The target is a HIT (histidine triad) family protein from Caulobacteraceae. Its binding site combines helices, strands and loops into a surface rich in methionine and other nonpolar side chains, with polar and charged groups among them.

Target sequence: MTHPTDCKICGMLHAAATEDVVLAGPHWAVVAMQDVPGMLMAFTRDHDRGVGFLSDGAAAELGPLINALSARLVATGAFERTSVIYLGDSNAHTHFMLLGRKPGDERVFDNAPLLARFAAKDRDRARAIVADLRDALGGTLAPAASA

The starting design is a helical minibinder of 94 residues: SKYEKEAKRIVKRLKKLAKRFPQLKQAINIAIADAEDYAAEGLDVKVFEEAADRIEEHGKKPPGDKEADMIFQIDVLENIEIDGQIQSGKKAAQ

Structure prediction before any mutation:
């Protein structure tokens, strides 16, 4: 399928600053959301149109990827668990938002604390978490393919 | 930045939408703050006009349940964050 010219996720990995990239594999890439510590987007390299329509490679990597990202977010000591969110309402390019949940966060079911996280910007802290994840996961961050 | 005048207009619109649709107020207030931040950083603020359109269209519908409003608000904010990440990366590369 031809990618929509306005799909911003198709361009996300290319546009992202290096300090915001957790990993870039052949099927999935993971990038920090804008300056919110512990908020990540995991998205497919291809413009796949959602879970159920992934390539075999992307499907095989999904479970291990989500598990490893979540475990490492908790291992930072900053979060006690993660929320994994898959919506697709306004962008069909397959992506998951992963959000580290701090100790003492209010229950997500009253909604106000979850939304408030989008306003909790701290670029230095967000990038420190990305660096920790990058070091721990050792994935393909920037291919050495030159020439 | 060159976006300050446009951001002020969009913020005024978003404030009216927050009064009109109080069930969406939390996401709208975050979008207002983000629009001011984008303009201050020299980022294009068009995404906030698009968000205002979506908020108005969603808010006009018959009252839904709180879960539908929550999912919508997360999606609006997620889309803004995606746009900001794209723009910030392009600006840093220049």
């Amino acid at each position: 399928m031809t990618h929509p010219t306005d799909c911003k996720i198709c361009g996300m990995l290319h546009a992202a600053a290096t300090e915001d990239v957790v990993l870039a594999g052949p099927h999935w890439a993971v990038v920090a959301m804008q300056d919110v510590p512990g908020m990540l987007m995991a998205f497919t390299r291809d413009h796949d149109r959602g879970v159920g329509f992934l390539s075999d490679g992307a499907a095989a990597e999904l479970g291990p990827l989500i598990n490893a990202l979540s475990a490492r977010l908790v291992a930072t000591g900053a979060f006690e668990r993660t929320s994994v969110i898959y919506l697709g309402d306004s962008n069909a390019h397959t992506h998951f938002m992963l959000l580290g949940r701090k100790p003492g966060d209010e229950r997500v079911f009253d909604n106000a604390p979850l939304l408030a996280r989008f306003a909790a910007k701290d670029r230095d802290r967000a990038r420190a978490i990305v660096a920790d994840l990058r070091d721990a996961l050792g994935g393909t961050l920037a291919p050495a393919a030159s020439a | 930045s060159k976006y300050e005048k446009e951001a002020k207009r969009i913020v005024k619109r978003l404030k009216k939408l927050a009064k009109r649709f109080p069930q969406l107020k939390q996401a709208i207030n975050i979008a207002i703050a983000d629009a001011e931040d984008y303009a201050a950083e020299g980022l294009d603020v068009k995404v906030f006009e698009e968000a205002a359109d979506r908020i108005e269209e969603h808010g006009k519908k018959p009252p839904g349940d709180k879960e539908a409003d929550m999912i919508f608000q997360i999606d609006v904010l997620e889309n803004i964050e995606i746009d900001g990440q794209i723009q910030s990366g392009k600006k840093a590369a220049q």

All structures and changes in binding described here come from computational prediction, not from experiment.

The binder's fourth helix makes most of the starting contacts. Its I74, L77 and I82 rest against nonpolar target residues, while its D75, E78 and Q85 form hydrogen bonds. Each variant is built on the running best, initially the starting design.

The first variant combines Y38N, V47D, Q73F and D75V, and ranks far worse. Hydrogen bonds from Y38 to target Q34 and from D75 to target S90 disappear, and F73 fails to keep the glutamine's contact with target L115. A new salt bridge from D47 to target K8 apparently cannot compensate.

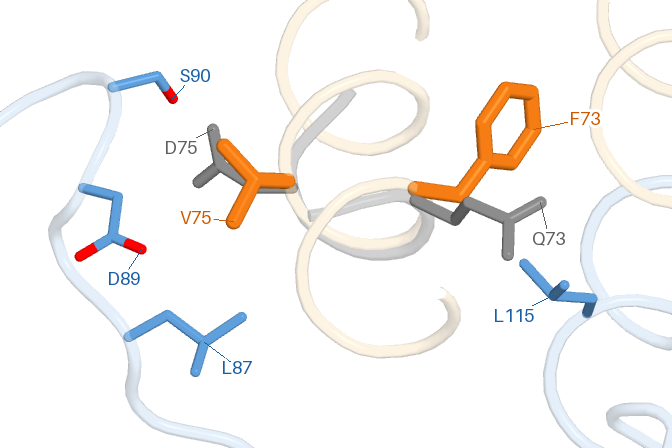
D75V and Q73F near target L87, D89, S90 and L115, with old side chains gray, new ones orange and target residues blue. The close-ups each come from a single predicted structure, whose polar contacts are dashed; the text counts only contacts that most of the models share.

Together, D34N, I82P, D83Y and I86S are predicted to diminish binding. I82 reaches target K8, I9, M12 and M41, whereas proline reaches only K8 and may also distort the helix. Y83 gives up the salt bridge to target K8, the small S86 loses the isoleucine's packing, and the binder shifts.

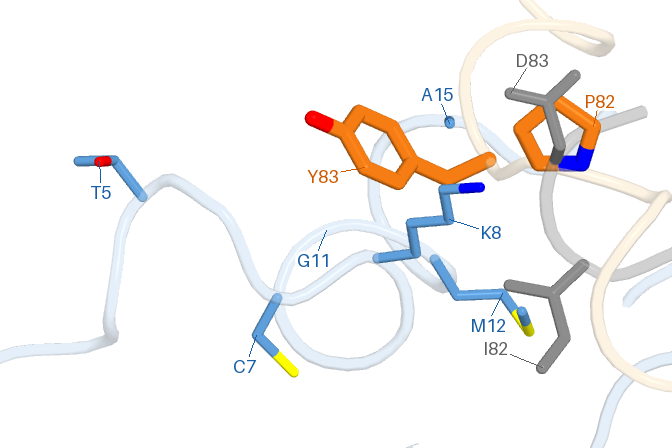
D83Y and I82P near target K8, M12 and A15, with the old binder laid onto the new pose.

With M70N, E78T, E81P and Q85K, the design ranks far worse. The original side chains bond to target H95, Q34, K121 and D20, but the variant cannot be placed reliably, so its contacts are unknown. Proline, which lacks a backbone hydrogen bond donor, may disrupt the main binding helix.

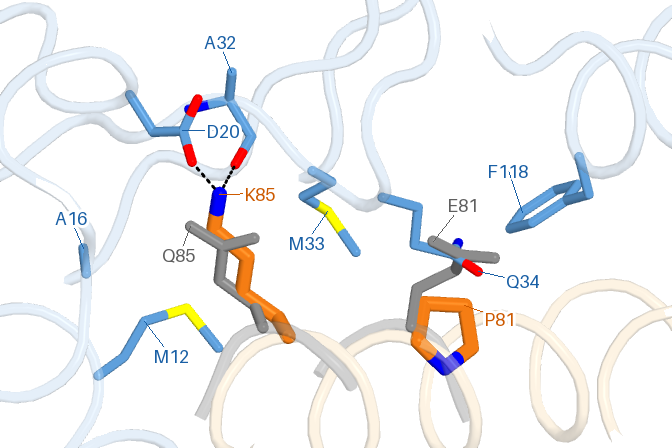
Q85K and E81P with target D20, M33, Q34 and F118.

The variant carrying R54T, I71A, L77I and Q85W ranks worse. Tryptophan covers more surface, including target A16 and Q34, but forfeits the glutamine's hydrogen bond to target D20. Binder Y38 and E81 also lose their bonds to target Q34, suggesting that the added bulk disturbs useful polar contacts.

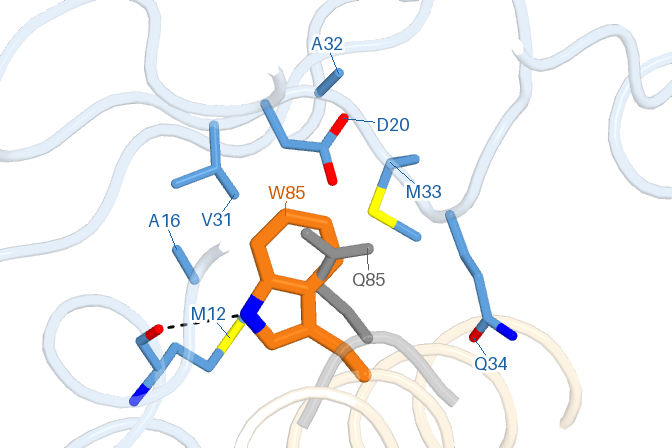
Q85W among target M12, A16, D20, V31 and Q34.

M70N, I71V, E78T and E81P are predicted to diminish binding greatly. Again no reliable placement emerges. Because Q85 is intact this time, suspicion falls on the recurring edits at 70, 78 and 81, although their effects cannot be separated.

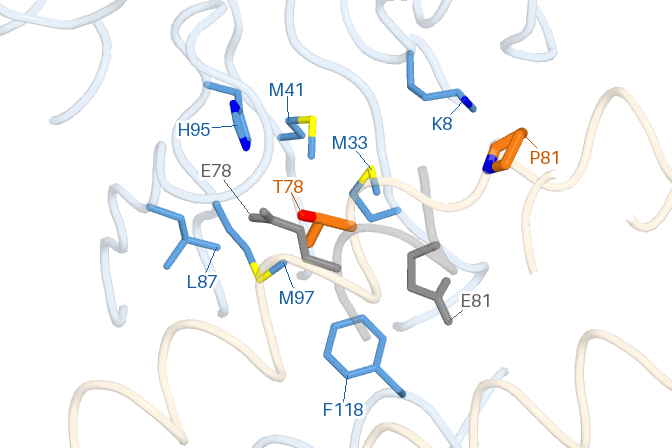
E78T and E81P with target M33, H95 and F118.

Next come Q26L, I30A, I82W and I86H, which rank worse. L26 cannot supply the glutamine's hydrogen bond to the backbone of target A112, and A30 falls short of target L115 and A119. W82 extends to target F43 and H95, and H86 keeps the old neighbors, so the cost may lie in the binder's second helix.

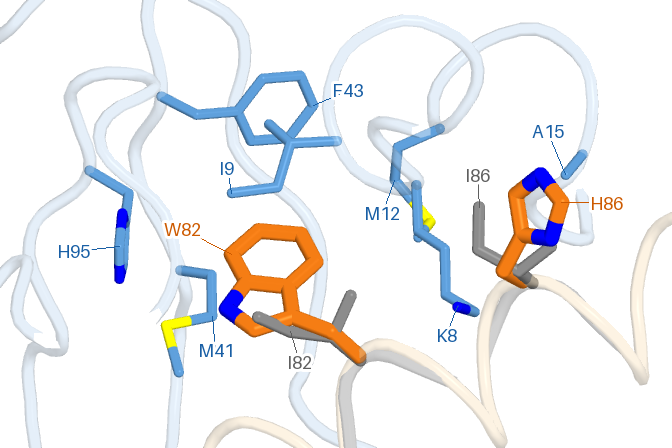
I82W and I86H near target M12, A15, M41, F43 and H95.

A variant with I74V, E78A, I82L and G84P ranks far worse. Alanine removes the hydrogen bond from E78 to target H95, and proline again enters the fourth helix. Although V74 and L82 retain nonpolar contacts, the binder shifts and its Q85 loses contacts with target M12 and D20.

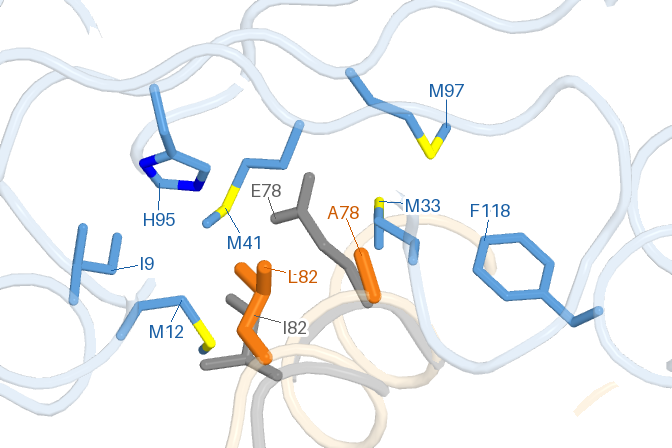
I82L and E78A near target I9, M41, H95 and F118.

Introducing I74L, L77F, N79Q and G89D is predicted to diminish binding. L74 only grazes target L87 and L114, where isoleucine sits snugly. F77 reaches target L115, but binder Q26 and Q73 lose it, perhaps displaced by the ring. The new aspartate also brings negative charge close to target D20.

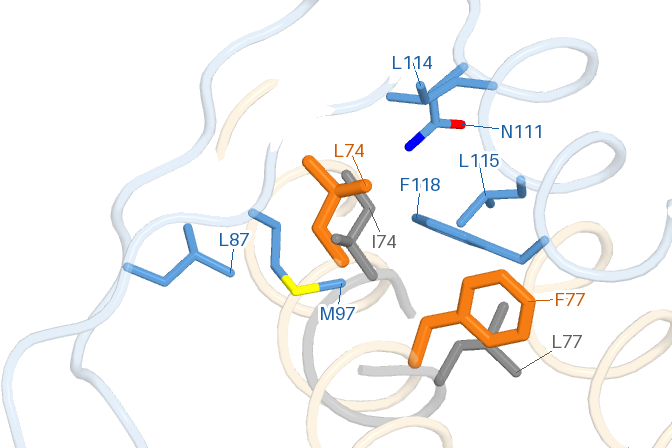
I74L and L77F beside target L87, L114, L115 and F118.

On its own, L43Y leaves the ranking about the same. This loop position goes from no lasting contact to brushing target Q34 and R123, while binder Y38 loses its hydrogen bond. The starting design remains the running best.

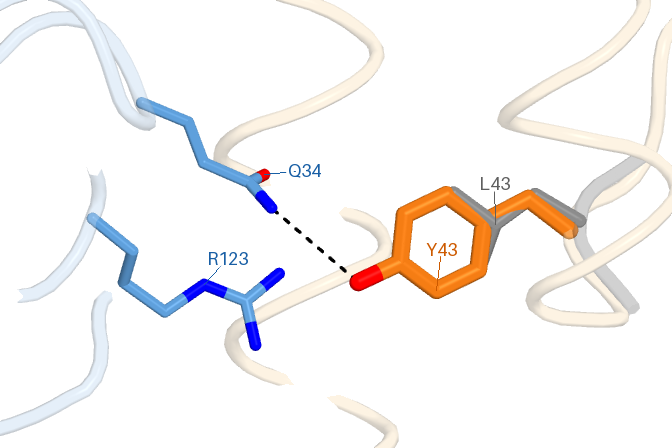
L43Y near target Q34 and R123.

The single edit S88Q is predicted to boost binding. Serine makes no lasting contact, whereas the longer glutamine lies against target Q34 and hydrogen-bonds to target D35. The extra reach seems to outweigh the loss of the bond between binder Q85 and target D20. This variant becomes the running best.

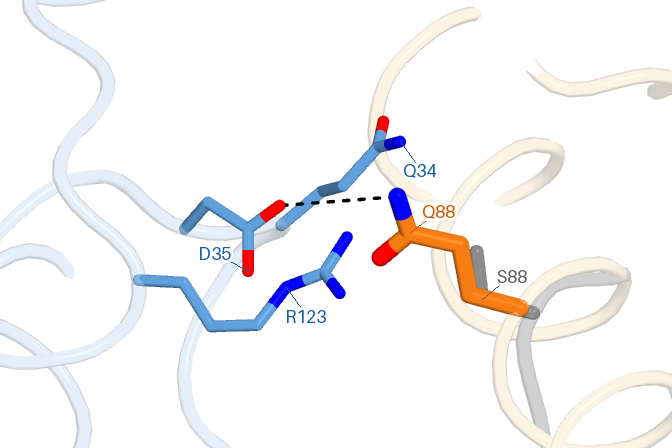
S88Q beside target Q34, D35 and R123.

With M70K and E81L added, the design ranks better. Position 81 surrenders a salt bridge to target K121 and a hydrogen bond to the backbone of target Q34, but leucine nestles among target M33, Q34 and F118, and binder D34 takes over the salt bridge. These largely nonpolar surroundings plausibly suit leucine better than a carboxylate. K70 meanwhile loosens the contact with target N111, and neither edit can be credited alone. Both are carried forward.

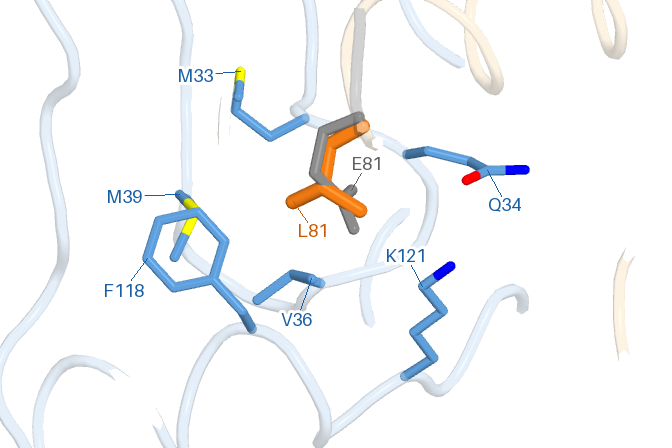
E81L among target M33, Q34, F118 and K121.

The combination of Y38F, L43Y, I71V and K90E also ranks better. The edited positions do little to explain why: F38 loses a hydrogen bond to target Q34, E90 eases away from target A15, and Y43 and V71 remain marginal. The benefit may be indirect, since binder L81 now meets target V36 and binder Q88 lies against target R123. All four edits enter the running best.

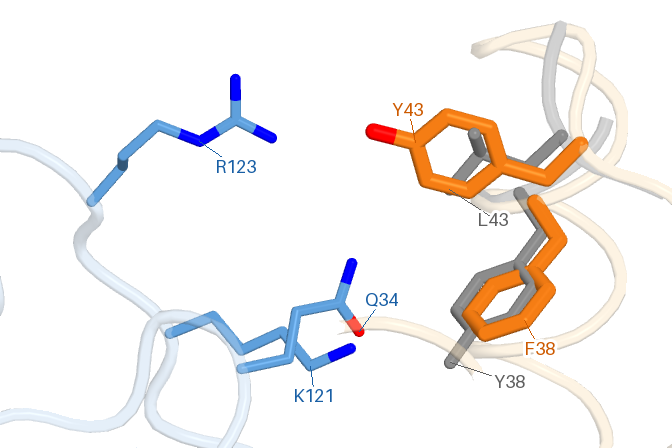
Y38F and L43Y near target Q34, K121 and R123.

K70N, E78T, Q85K and Q88R are predicted to diminish binding sharply. In the running best, neutral Q88 hydrogen-bonds to target D20, D35 and R123, engaging both kinds of charge. Arginine pairs with target D35 but sits near target R123 and R127, which probably repel it. T78 also loses the bond to target H95, and new bonds from N70 and K85 do not rescue the variant.

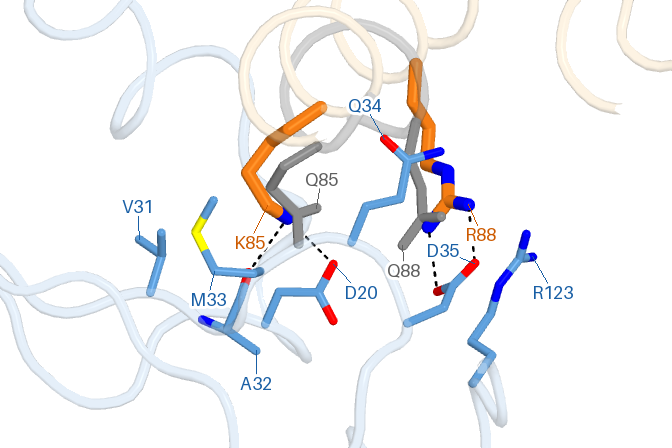
Q85K and Q88R near target D20, Q34, D35 and R123.

The pair I30M and R54G ranks worse. Methionine trades target A119 for A116 and F118, and the salt bridge from binder D34 to target K121 is lost. R54 has only a glancing contact with target S90 to lose, but glycine may destabilize the binder's third helix.

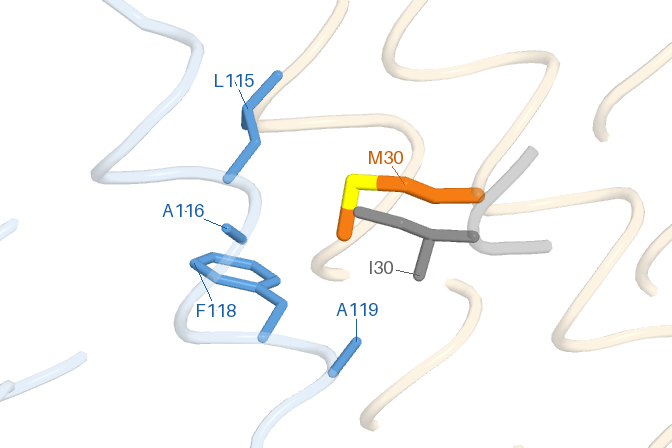
I30M beside target L115, A116, F118 and A119.

For D34E with L77F, the prediction is diminished binding. E34 preserves the salt bridge to target K121, and F77 keeps the leucine's partners. Yet binder Q26 and Q73 lose target L115, and binder I30 loses target A119. The same losses accompany the earlier L77F, which suggests that the ring crowds its neighbors off this target helix.

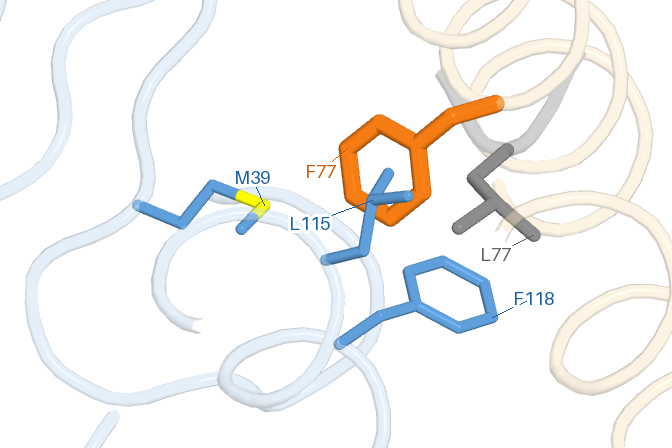
L77F with target M39, L115 and F118.

The variant containing V47Y, D75S, D83Y and Q85Y ranks far worse. It loses the hydrogen bonds from D75 to target S90, the salt bridge from D83 to target K8, and the bond from Q85 to the backbone of target A32. Of the three tyrosines, only Y85 makes substantial contact, seemingly a poor return for those polar links.

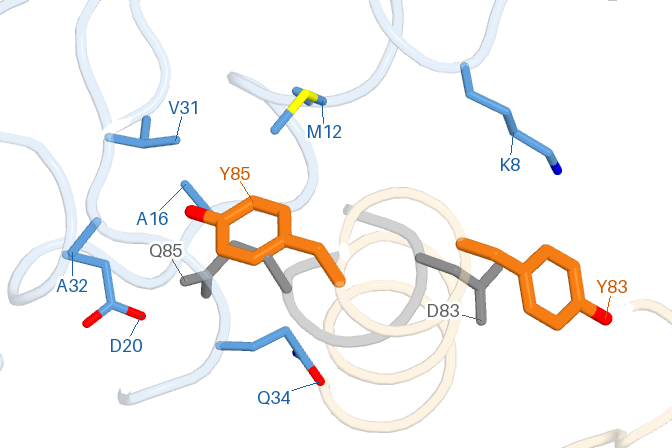
Q85Y and D83Y near target K8, M12, D20 and A32.

Combining D44S, F48V, E50D and Q88R is predicted to diminish binding greatly. The first three positions have little or no target contact. R88 forms salt bridges with target D20 and D35 but again approaches target R123 and R127. Repulsion fits both arginine variants, although F48V could also weaken the binder's own fold.

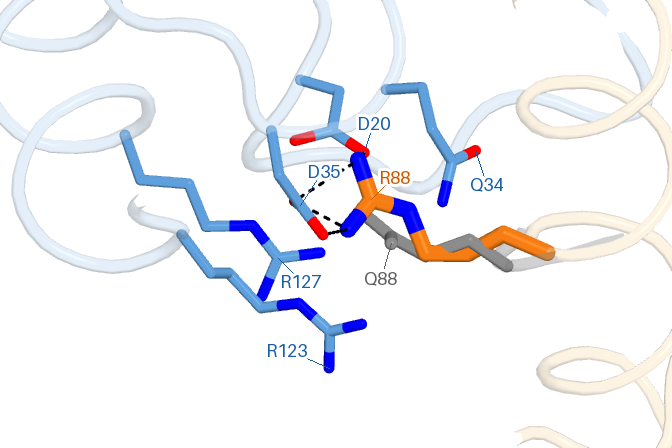
Q88R among target D20, D35, R123 and R127.

With F38L, R54Q, I82W and G84S, the design ranks far worse. The substantial contact change is at 82, where tryptophan again reaches target F43 and H95 while giving up target M33. Binder Q85 stops resting against target D20 and V31. The ring may be too bulky here, though neither variant containing it isolates its effect.

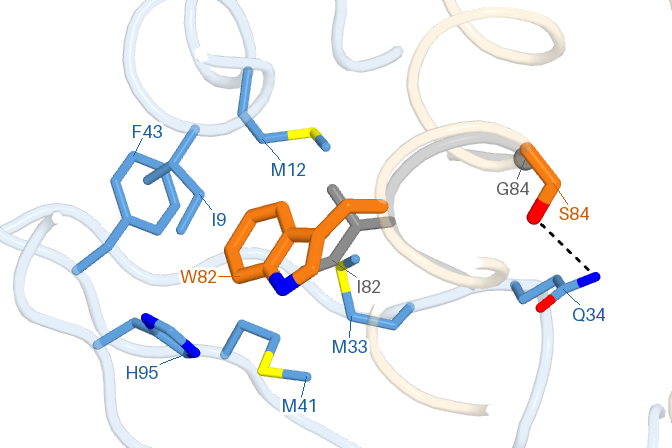
I82W and G84S near target M33, Q34, M41, F43 and H95.

The overall best design carries S88Q, M70K, E81L, Y38F, L43Y, I71V and K90E. It ranks far better than the start, and its interface is predicted with confidence.

Final sequence: SKYEKEAKRIVKRLKKLAKRFPQLKQAINIAIADAEDFAAEGYDVKVFEEAADRIEEHGKKPPGDKEADKVFQIDVLENILIDGQIQQGEKAAQ

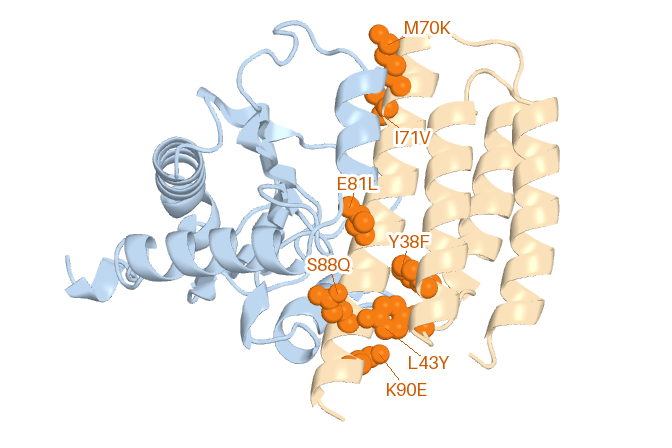
The final complex, with the target pale blue, the binder pale orange and side chains that differ from the start as orange spheres.

Against this target, the predictions favor an unbroken fourth helix bearing medium-sized aliphatic side chains. Binder I74 and L77 cover target L87, L114, L115 and F118; L81 meets target M33, V36 and F118; and I82 and I86 extend the packing to target I9, M41, M12 and A15. From the second helix, Q26, I30 and D34 add support along target A112 to K121.

The favored polar partners are binder D75 for target S90, E78 for target H95, D83 for target K8, and Q85 for the backbone of target A32. At binder position 88, where opposite target charges lie close together, neutral glutamine is the one gain isolated by a single edit. The combined edits argue, less directly, for avoiding proline in the binding helix, aromatic rings at 77, 82 and 85, arginine at 88, and loss of the acidic side chains at 75, 78 and 83.